A helical lysine stands out in the binding site on the target, a bacterial carboxymuconolactone decarboxylase-like domain-containing protein: two light-chain loops of the starting antibody Fv close around it. All structures and changes in binding described here are computational predictions, not observations.

Target: MENRKENWKYFITHYPKAHEAYTAFGKALEEETSLDKRTSALIKVGIAAASQYDYALRSHIEKALRAGCTPNEVEHAILLTATTAGFPRMMAALLIFREEVKKEEVKKEGEK

Starting Fv: VH: EVQLVQSGAEVKKPGSSVKVSCKASGGTFSKSAISWVRQAPGQGLEWMGVILLYLDKTNYAQKFQGRVTITADESTSTAYMELSSLRSEDTAVYYCARRLDSPELKYYWGQGTLVTVSS VL: NFMLTQPHSVSESPGKTVTISCTRSSGNIRRYLVQWYQQRPGSAPTTVIYENKKRASGVPDRFSGSIDSSSNSASLTISGLKTEDEADYYCQSDGDDYAPRVFGGGTKLTVL

Computed backbone of the complex, before any changes:
């Protein structure tokens, strides 16, 4: 986590023009799509889950929830990767999801 | 059945604080988003902030940043909104609104709490 | 930051159809989700439409929601108007990330 934040800061600092262009490209993709931000966020969760990029997956889970997806919808996006990317990859992503969402059956602050 | 029951009306002096409660029933409280919205007399709805219980994250409207605090107590399924440094223009009905983690993605509203700020 | 603009008032006769517009000032409205709330005098708001076009439980099917990307607007359409539909109607949407949740200014519907 700290290494990824440090590496991202290094990229932004040393390549500000490349960063600006990449950000503009991403914005253009989102603005020109026929998909709402909720649908787009769920697709990115599925891609991250299938690719096993743990830090990216955590970020996309949070972004999807902030975009208006419910916890159940994000969980189901992850579950759907089982038949495309494999059951073990889906299970690993599911554990990360449970860690990111405030949990009732996993450790949570002051178990309620 | 989903219900949101808010605390009773309050009369406050300028410069003081008010804390309004919103007790939720039905559904899973910790998988809710709870917003606070106010409505001054004769005016429209104004969003104040939200707590995403499933992320334990809050977000406040810029107008209220520094004056509003939204919290929740999961053991009592109750959300709270505290507004400090009250002024007469803070006189309004304050609503809580809940979005559930359900297939229907429905928003429920509390009955409202009148807060009157007068010297 | 963005604004949602609604007409201040609309009126129509019982049995007719009315459409209330909600125009978004920036960002493609198709990317974000729009909710519609009904507020009768002296009462708390209630949800009539969520996620652009989904009716809340108990809302008659004469209420419908739609999105028009070309005008960057959402619409609430009420057909077969009844006197009980007389109320204030608010649209609501959000932006990116922890983006502010914004209400339109409200539209007073009068059924004459």
């Amino acid at each position: 986590m700290e290494n990824r934040k440090e590496n991202w800061k290094y990229f932004i600092t040393h390549y500000p023009k490349a960063h600006e262009a990449y950000t503009a490209f991403g914005k253009a993709l989102e603005e020109e799509t026929s998909l709402d931000k909720r649908t787009s966020a769920l697709i990115k969760v599925g891609i991250a889950a299938a690719s096993q990029y743990d830090y990216a997956l955590r970020s996309h889970i949070e972004k999807a929830l902030r975009a208006g997806c419910t916890p159940n919808e994000v969980e189901h996006a992850i579950l759907l990767t089982a038949t495309t990317a494999g059951f073990p990859r889906m299970m690993a992503a599911l554990l990360i999801f449970r860690e990111e969402v405030k949990k009732e059956e996993v450790k949570k602050e002051g178990e309620k | 059945e989903v219900q949101l029951v808010q605390s009773g009306a309050e009369v406050k002096k300028p410069g003081s604080s008010v804390k309004v409660s919103c007790k939720a029933s039905g559904g899973t409280f910790s998988k809710s988003a709870i917003s606070w919205v106010r409505q001054a007399p004769g005016q429209g709805l104004e969003w104040m902030g939200v707590i995403l219980l499933y992320l334990d994250k809050t977000n406040y409207a810029q107008k209220f940043q520094g004056r509003v605090t939204i919290t929740a107590d999961e053991s009592t399924s109750t959300a709270y909104m505290e507004l400090s440094s009250l002024r007469s223009e803070d006189t309004a009905v304050y609503y809580c609104a809940r979005r559930l983690d359900s297939p229907e993605l429905k928003y429920y509203w509390g009955q409202g709490t009148l807060v009157t700020v007068s010297s | 930051n963005f604004m949602l603009t609604q007409p201040h008032s609309v009126s129509e006769s019982p049995g007719k159809t009315v459409t209330i517009s909600c125009t978004r000032s920036s960002g493609n409205i198709r990317r974000y989700l729009v909710q519609w709330y009904q507020q009768r005098p002296g009462s708390a708001p209630t949800t009539v439409i969520y996620e652009n076009k989904k009716r809340a439980s108990g809302v008659p099917d004469r209420f419908s929601g739609s999105i028009d990307s070309s005008s960057n607007s959402a619409s609430l359409t009420i057909s077969g108007l009844k006197t009980e539909d007389e109320a204030d109607y608010y649209c609501q949407s959000d932006g990116d990330d922890y983006a502010p949740r914004v209400f339109g200014g409200g539209t007073k519907l009068t059924v004459l």

Binder residues carry H: or L: for the heavy or light chain, and target residues have no prefix. Numbering is sequential along each chain. Each variant is made from the running best, and its substitutions are kept only where stated.

L:R31A/L:D94R replaces two salt-bridging residues. L:Arg31 in CDR-L1 pairs with Glu30 and shares a backbone hydrogen bond with Lys37, the enclosed lysine, while L:Asp94 in CDR-L3 pairs with Lys37. Predicted affinity is lower. No reliable pose emerges; repulsion between the new arginine and Lys37 is plausible, but the two effects cannot be separated.

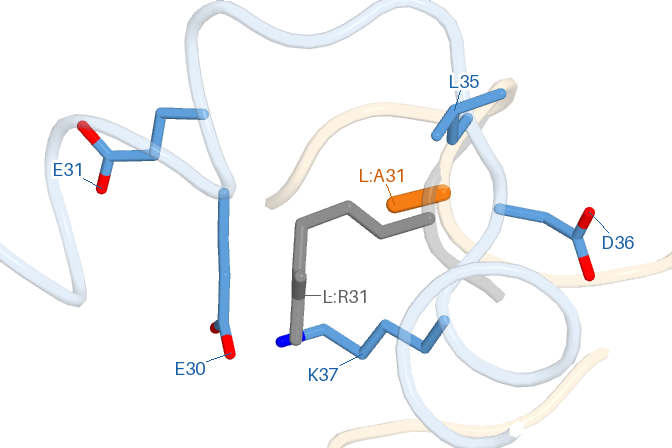
L:R31A near Glu30 and Lys37, with the old side chain gray, the new one orange and target residues blue. Each close-up shows one of several predicted models, with close polar atoms joined by dashes; some don't hold up in repeat predictions, and the text doesn't count them.

L:R31K/L:L33F changes the same arginine and a CDR-L1 leucine lying against Asp36 and Arg38. The variant is equivalent by the score. Phenylalanine keeps the leucine's contacts, and lysine keeps the backbone bond. The Glu30 salt bridge and a hydrogen bond from L:Asn28 to Glu31 disappear, suggesting that neither is essential.

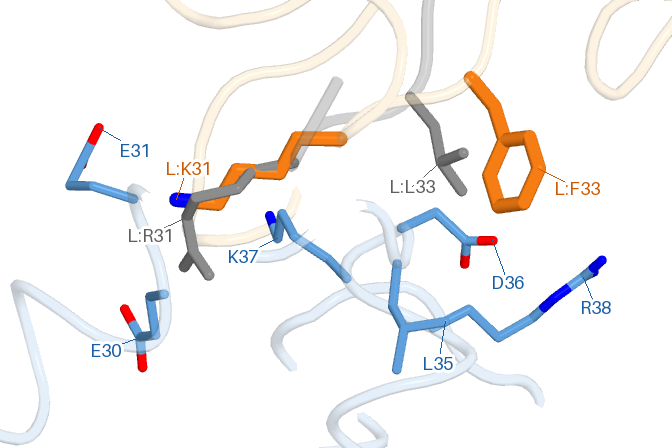
L:R31K/L:L33F beside Glu30, Asp36, Lys37 and Arg38.

H:Y54F removes the hydroxyl from a CDR-H2 tyrosine that rests on Leu65 and Pro71 and bonds backbone to backbone with Lys102. Predicted affinity is about the same. These contacts all persist, so the ring and main chain probably do the work.

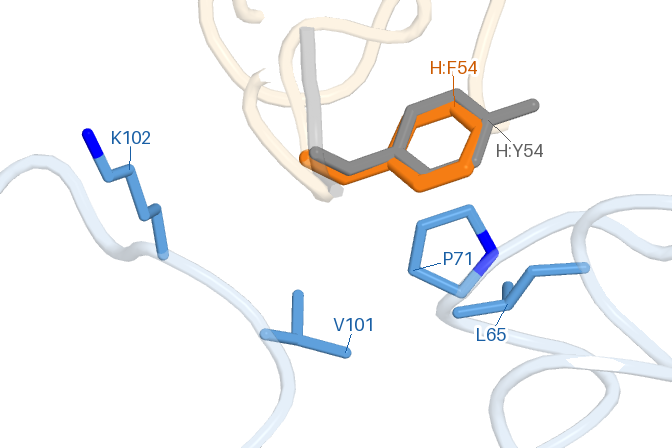
H:Y54F with Leu65, Pro71 and Lys102.

H:L52M alters a CDR-H2 leucine that only grazes Arg66. By the score, little changes. Methionine finds no lasting contact, consistent with a peripheral position.

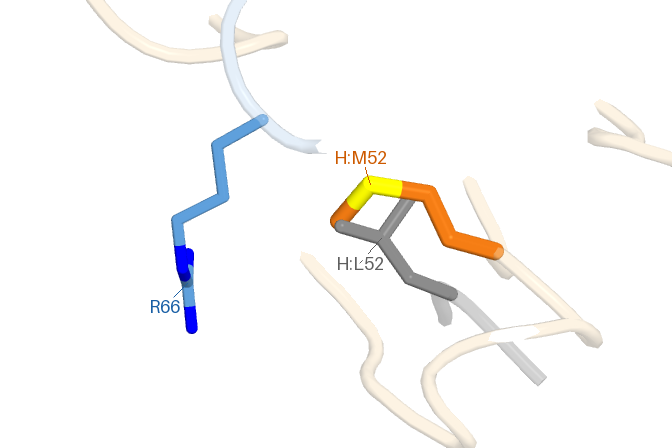
H:L52M near Arg66.

H:D56G/L:D94E removes a CDR-H2 aspartate in marginal contact with Lys102 and lengthens the acid paired with Lys37. Predicted affinity holds level. Glycine makes no stable contact, while glutamate packs against Lys37 and retains the salt bridge, which apparently tolerates either length.

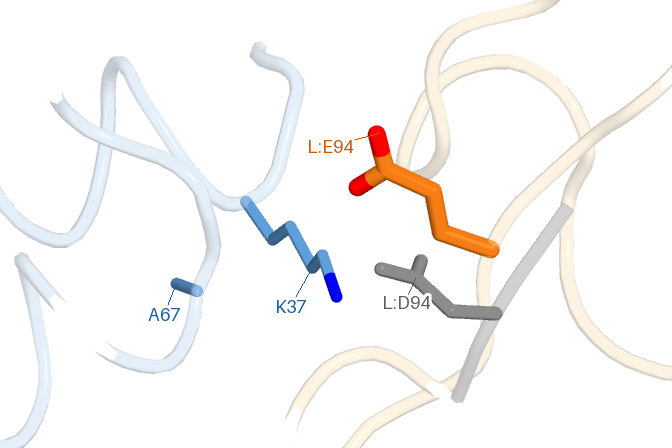
L:D94E with Lys37 and Ala67.

H:L55F enlarges a CDR-H2 leucine seated against Glu62 and Leu65. The variant is inferior by the score. It cannot be placed with confidence; the ring may be too bulky for this helix surface.

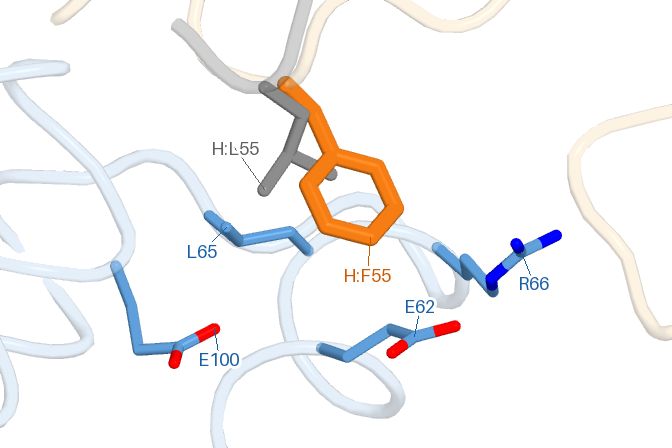
H:L55F near Glu62, Leu65 and Arg66.

H:T28N changes a CDR-H1 threonine with no persistent target contact. Predicted affinity is essentially unchanged. Asparagine is similarly unengaged, and a salt bridge from framework H:Glu74 to Lys102 is lost without evident cost.

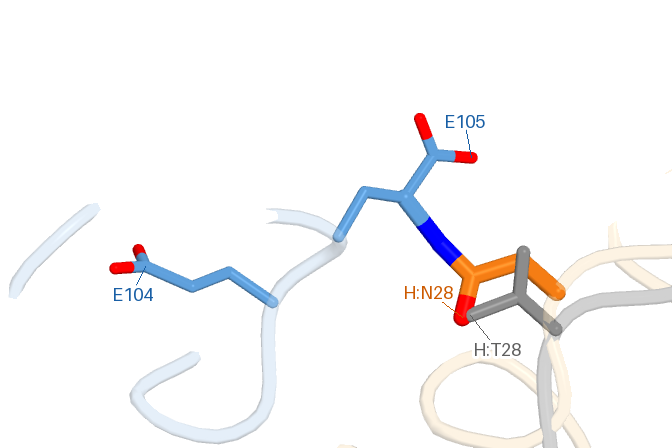
H:T28N near Glu104 and Glu105.

H:L55I/L:N28K alters the leucine against Glu62 and Leu65 and the CDR-L1 asparagine bonded to the Glu31 backbone. Predicted affinity is higher, and the variant becomes the running best. Isoleucine keeps only the Leu65 contact, while lysine preserves the hydrogen bond and also packs against Glu31. Elsewhere, H:Thr28 and H:Lys31 engage Glu104, whereas L:Arg30 loosens from Ser34 and L:Asp97 loses its salt bridge to Arg66. A shift in how the Fv sits may explain the gain, which cannot be assigned to either substitution.

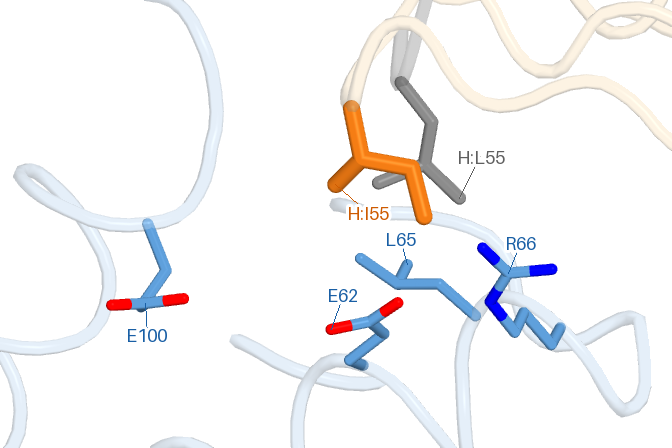
H:L55I near Glu62, Leu65 and Arg66.

H:G26L/H:D101S/L:E51Q changes a noncontacting CDR-H1 glycine and two acids. H:Asp101 in CDR-H3 hydrogen-bonds to Thr70 and the Asn72 backbone and lies against Pro71 and Asn72; L:Glu51 in CDR-L2 pairs with Arg38. The result is inferior by the score. Leucine stays unengaged, serine makes only a backbone bond to Thr70, glutamine scarcely reaches Arg38, and H:Lys31 loses its Glu104 salt bridge. The thinner polar network is the likely cause.

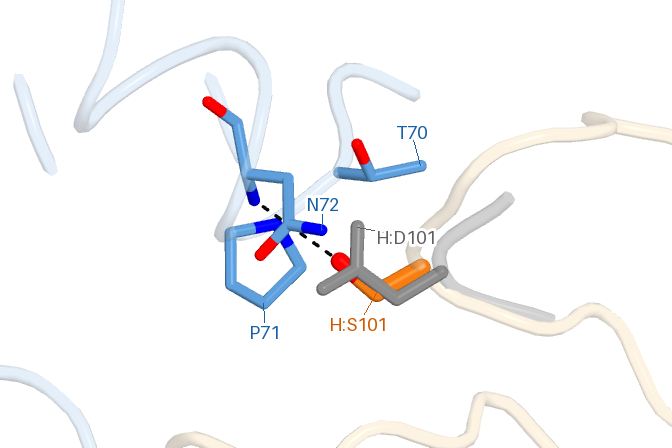
H:D101S with Thr70, Pro71 and Asn72.

H:D101S/L:R30H/L:G95Y replaces that aspartate again, along with a CDR-L1 arginine brushing Ser34 and Asp36 and a CDR-L3 glycine whose backbone bonds to Lys37. Predicted affinity is far lower. There is no dependable pose to inspect, but crowding near Lys37 may compound the loss of the aspartate.

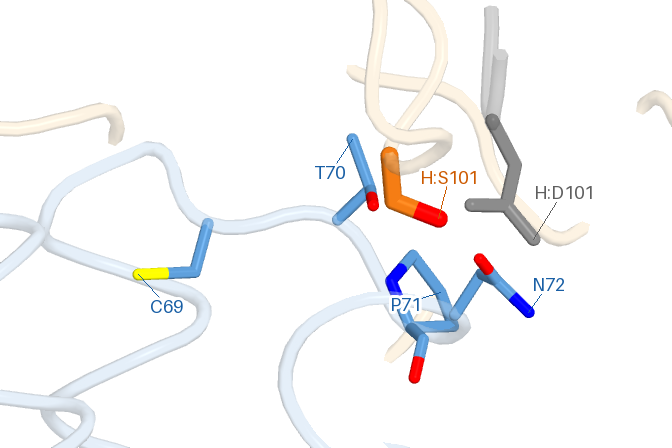
H:D101S laid onto the earlier design's pose, with Thr70, Pro71 and Asn72.

L:Y98W enlarges the CDR-L3 aromatic residue lying against Arg66. This variant is superior by the score and becomes the running best. Tryptophan keeps that contact, although H:Lys57 no longer packs against Arg66 and the salt bridge from H:Lys31 to Glu104 lapses. The broader ring may offer arginine a better surface for cation–π interaction.

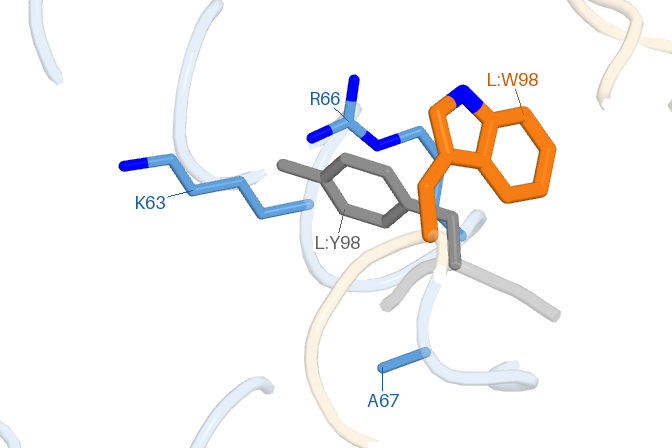
L:Y98W with Lys63, Arg66 and Ala67.

H:G27Y/L:R31Y replaces a noncontacting CDR-H1 glycine and the arginine that engages Glu30 and Lys37. Predicted affinity is comparable. H:Tyr27 finds no partner, while L:Tyr31 keeps the backbone bond and lies against Glu30, Asp36 and Lys37. L:Tyr32 loses its Lys37 contact, but added packing here and elsewhere may offset this and the missing salt bridge.

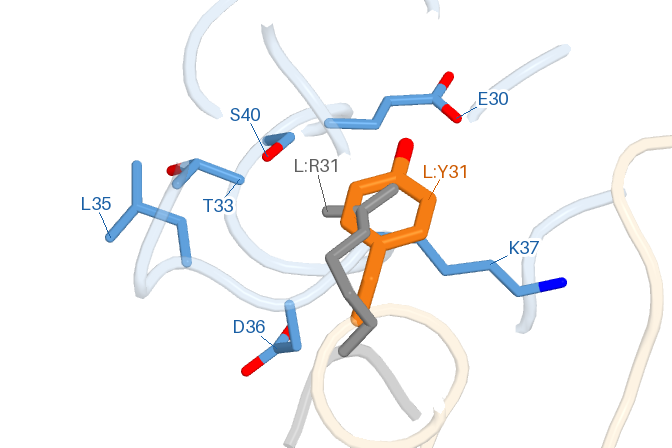
L:R31Y with Glu30, Asp36 and Lys37.

H:K106W changes a CDR-H3 lysine that has no stable contact. The variant ties with the running best by the score. Tryptophan also fails to engage the target, which probably explains the indifference.

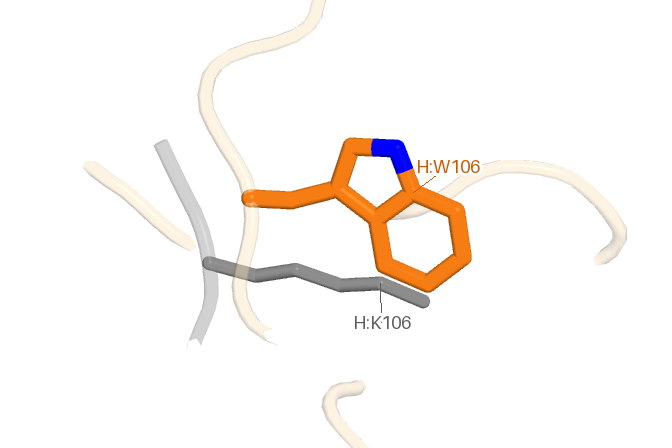
H:K106W, with no target residue close enough to draw.

H:K57I replaces a CDR-H2 lysine that now forms a salt bridge with Glu62. Predicted affinity is lower. Isoleucine leans on Arg66 instead, apparently a poor exchange for the charge pair.

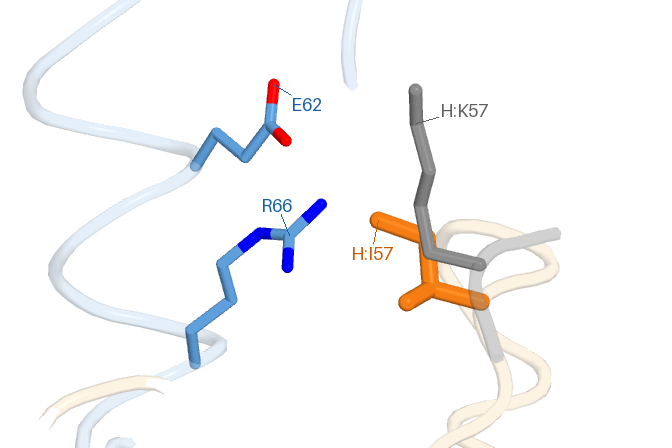
H:K57I with Glu62 and Arg66.

L:Y32N/L:G95D alters two neighbors of Lys37, the CDR-L1 tyrosine packed against it and the glycine bonded to it. By the score, the variant is inferior. Asparagine touches and hydrogen-bonds to Lys37, and aspartate retains the backbone bond, so the contacts do not explain the decline. Loss of the ring or of glycine's conformational freedom could contribute.

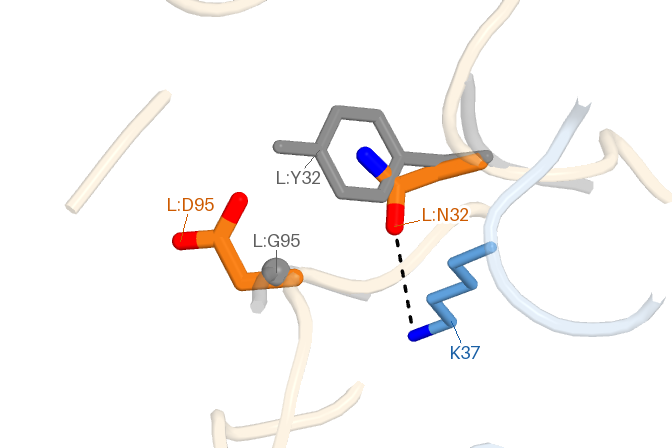
L:Y32N/L:G95D around Lys37.

H:D101W replaces only the aspartate bonded to Thr70 and Asn72. Predicted affinity is far lower. No credible pose results, probably because a bulky indole cannot reproduce the hydrogen bonds that a small carboxylate accepts at the start of a helix.

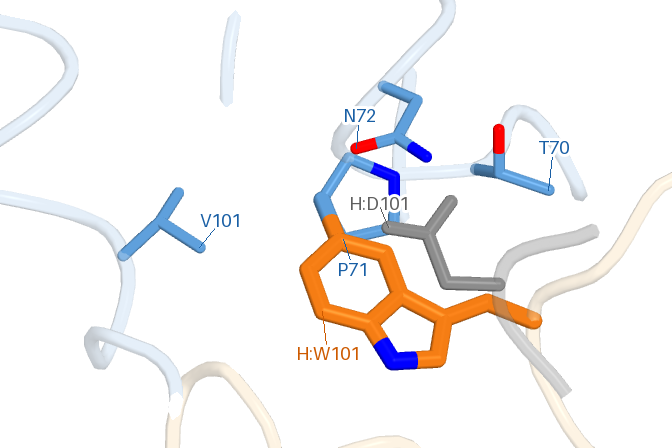
H:D101W near Thr70, Pro71 and Asn72.

H:K31L/H:L105K/H:K106W changes a CDR-H1 lysine now only skimming Glu104, a CDR-H3 leucine loosely touching Arg38, Thr70 and Glu73, and the unengaged H:Lys106. The variant is superior by the score, and all three substitutions are kept. H:Leu31 settles against Pro71 and Lys103, H:Lys105 lies along Thr70 and forms a salt bridge with Glu73, and H:Ser102 gains contacts with Thr70 and Asn72. H:Trp106 remains unengaged and is neutral alone, so the gain probably involves one or both of the other substitutions.

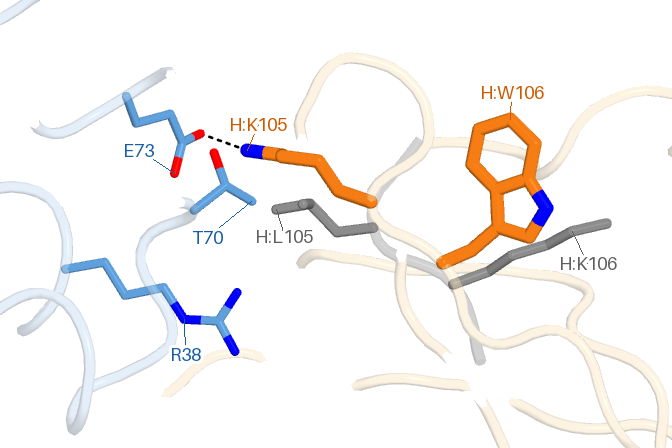
H:L105K/H:K106W with Arg38, Thr70 and Glu73.

The overall best carries H:K31L/H:L55I/H:L105K/H:K106W and L:N28K/L:Y98W. Its predicted affinity is far higher than that of the starting Fv, and its interface is modelled with moderate confidence.

Final Fv: VH: EVQLVQSGAEVKKPGSSVKVSCKASGGTFSLSAISWVRQAPGQGLEWMGVILLYIDKTNYAQKFQGRVTITADESTSTAYMELSSLRSEDTAVYYCARRLDSPEKWYYWGQGTLVTVSS VL: NFMLTQPHSVSESPGKTVTISCTRSSGKIRRYLVQWYQQRPGSAPTTVIYENKKRASGVPDRFSGSIDSSSNSASLTISGLKTEDEADYYCQSDGDDWAPRVFGGGTKLTVL

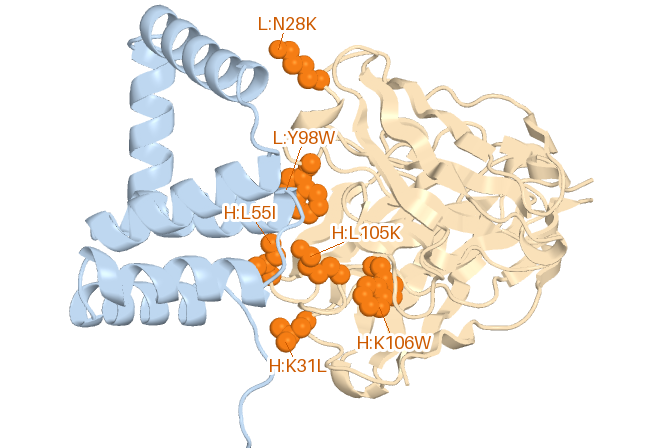
The final complex, with the target pale blue, the binder pale orange and side chains that differ from the start as orange spheres.

The predictions favor a binder that holds both the Thr70 to Glu73 segment and Lys37. At the former, they favor a small hydrogen-bonding acid, H:Asp101, since every variant replacing it is inferior. A nonpolar H:Leu31 against Pro71 and a positive H:Lys105 opposite Glu73 are supported in combination. Around Lys37, they favor aspartate or glutamate at L:94, retention of the L:Tyr32 and L:Gly95 pair, and a backbone bond from L:31, which arginine, lysine and tyrosine can all supply.

Along the helix bearing Glu62, Leu65 and Arg66, the predictions favor tryptophan at L:98 and lysine over isoleucine at H:57, although the Glu62 salt bridge is not among the final contacts. Either tyrosine or phenylalanine serves at H:54, while H:55 suits an aliphatic side chain, with isoleucine supported only alongside L:Lys28. They disfavor aromatic bulk at H:55 or H:101 and combinations that remove the acids facing Lys37 or Arg38, and they show little benefit from changing residues that make no lasting contact before or after.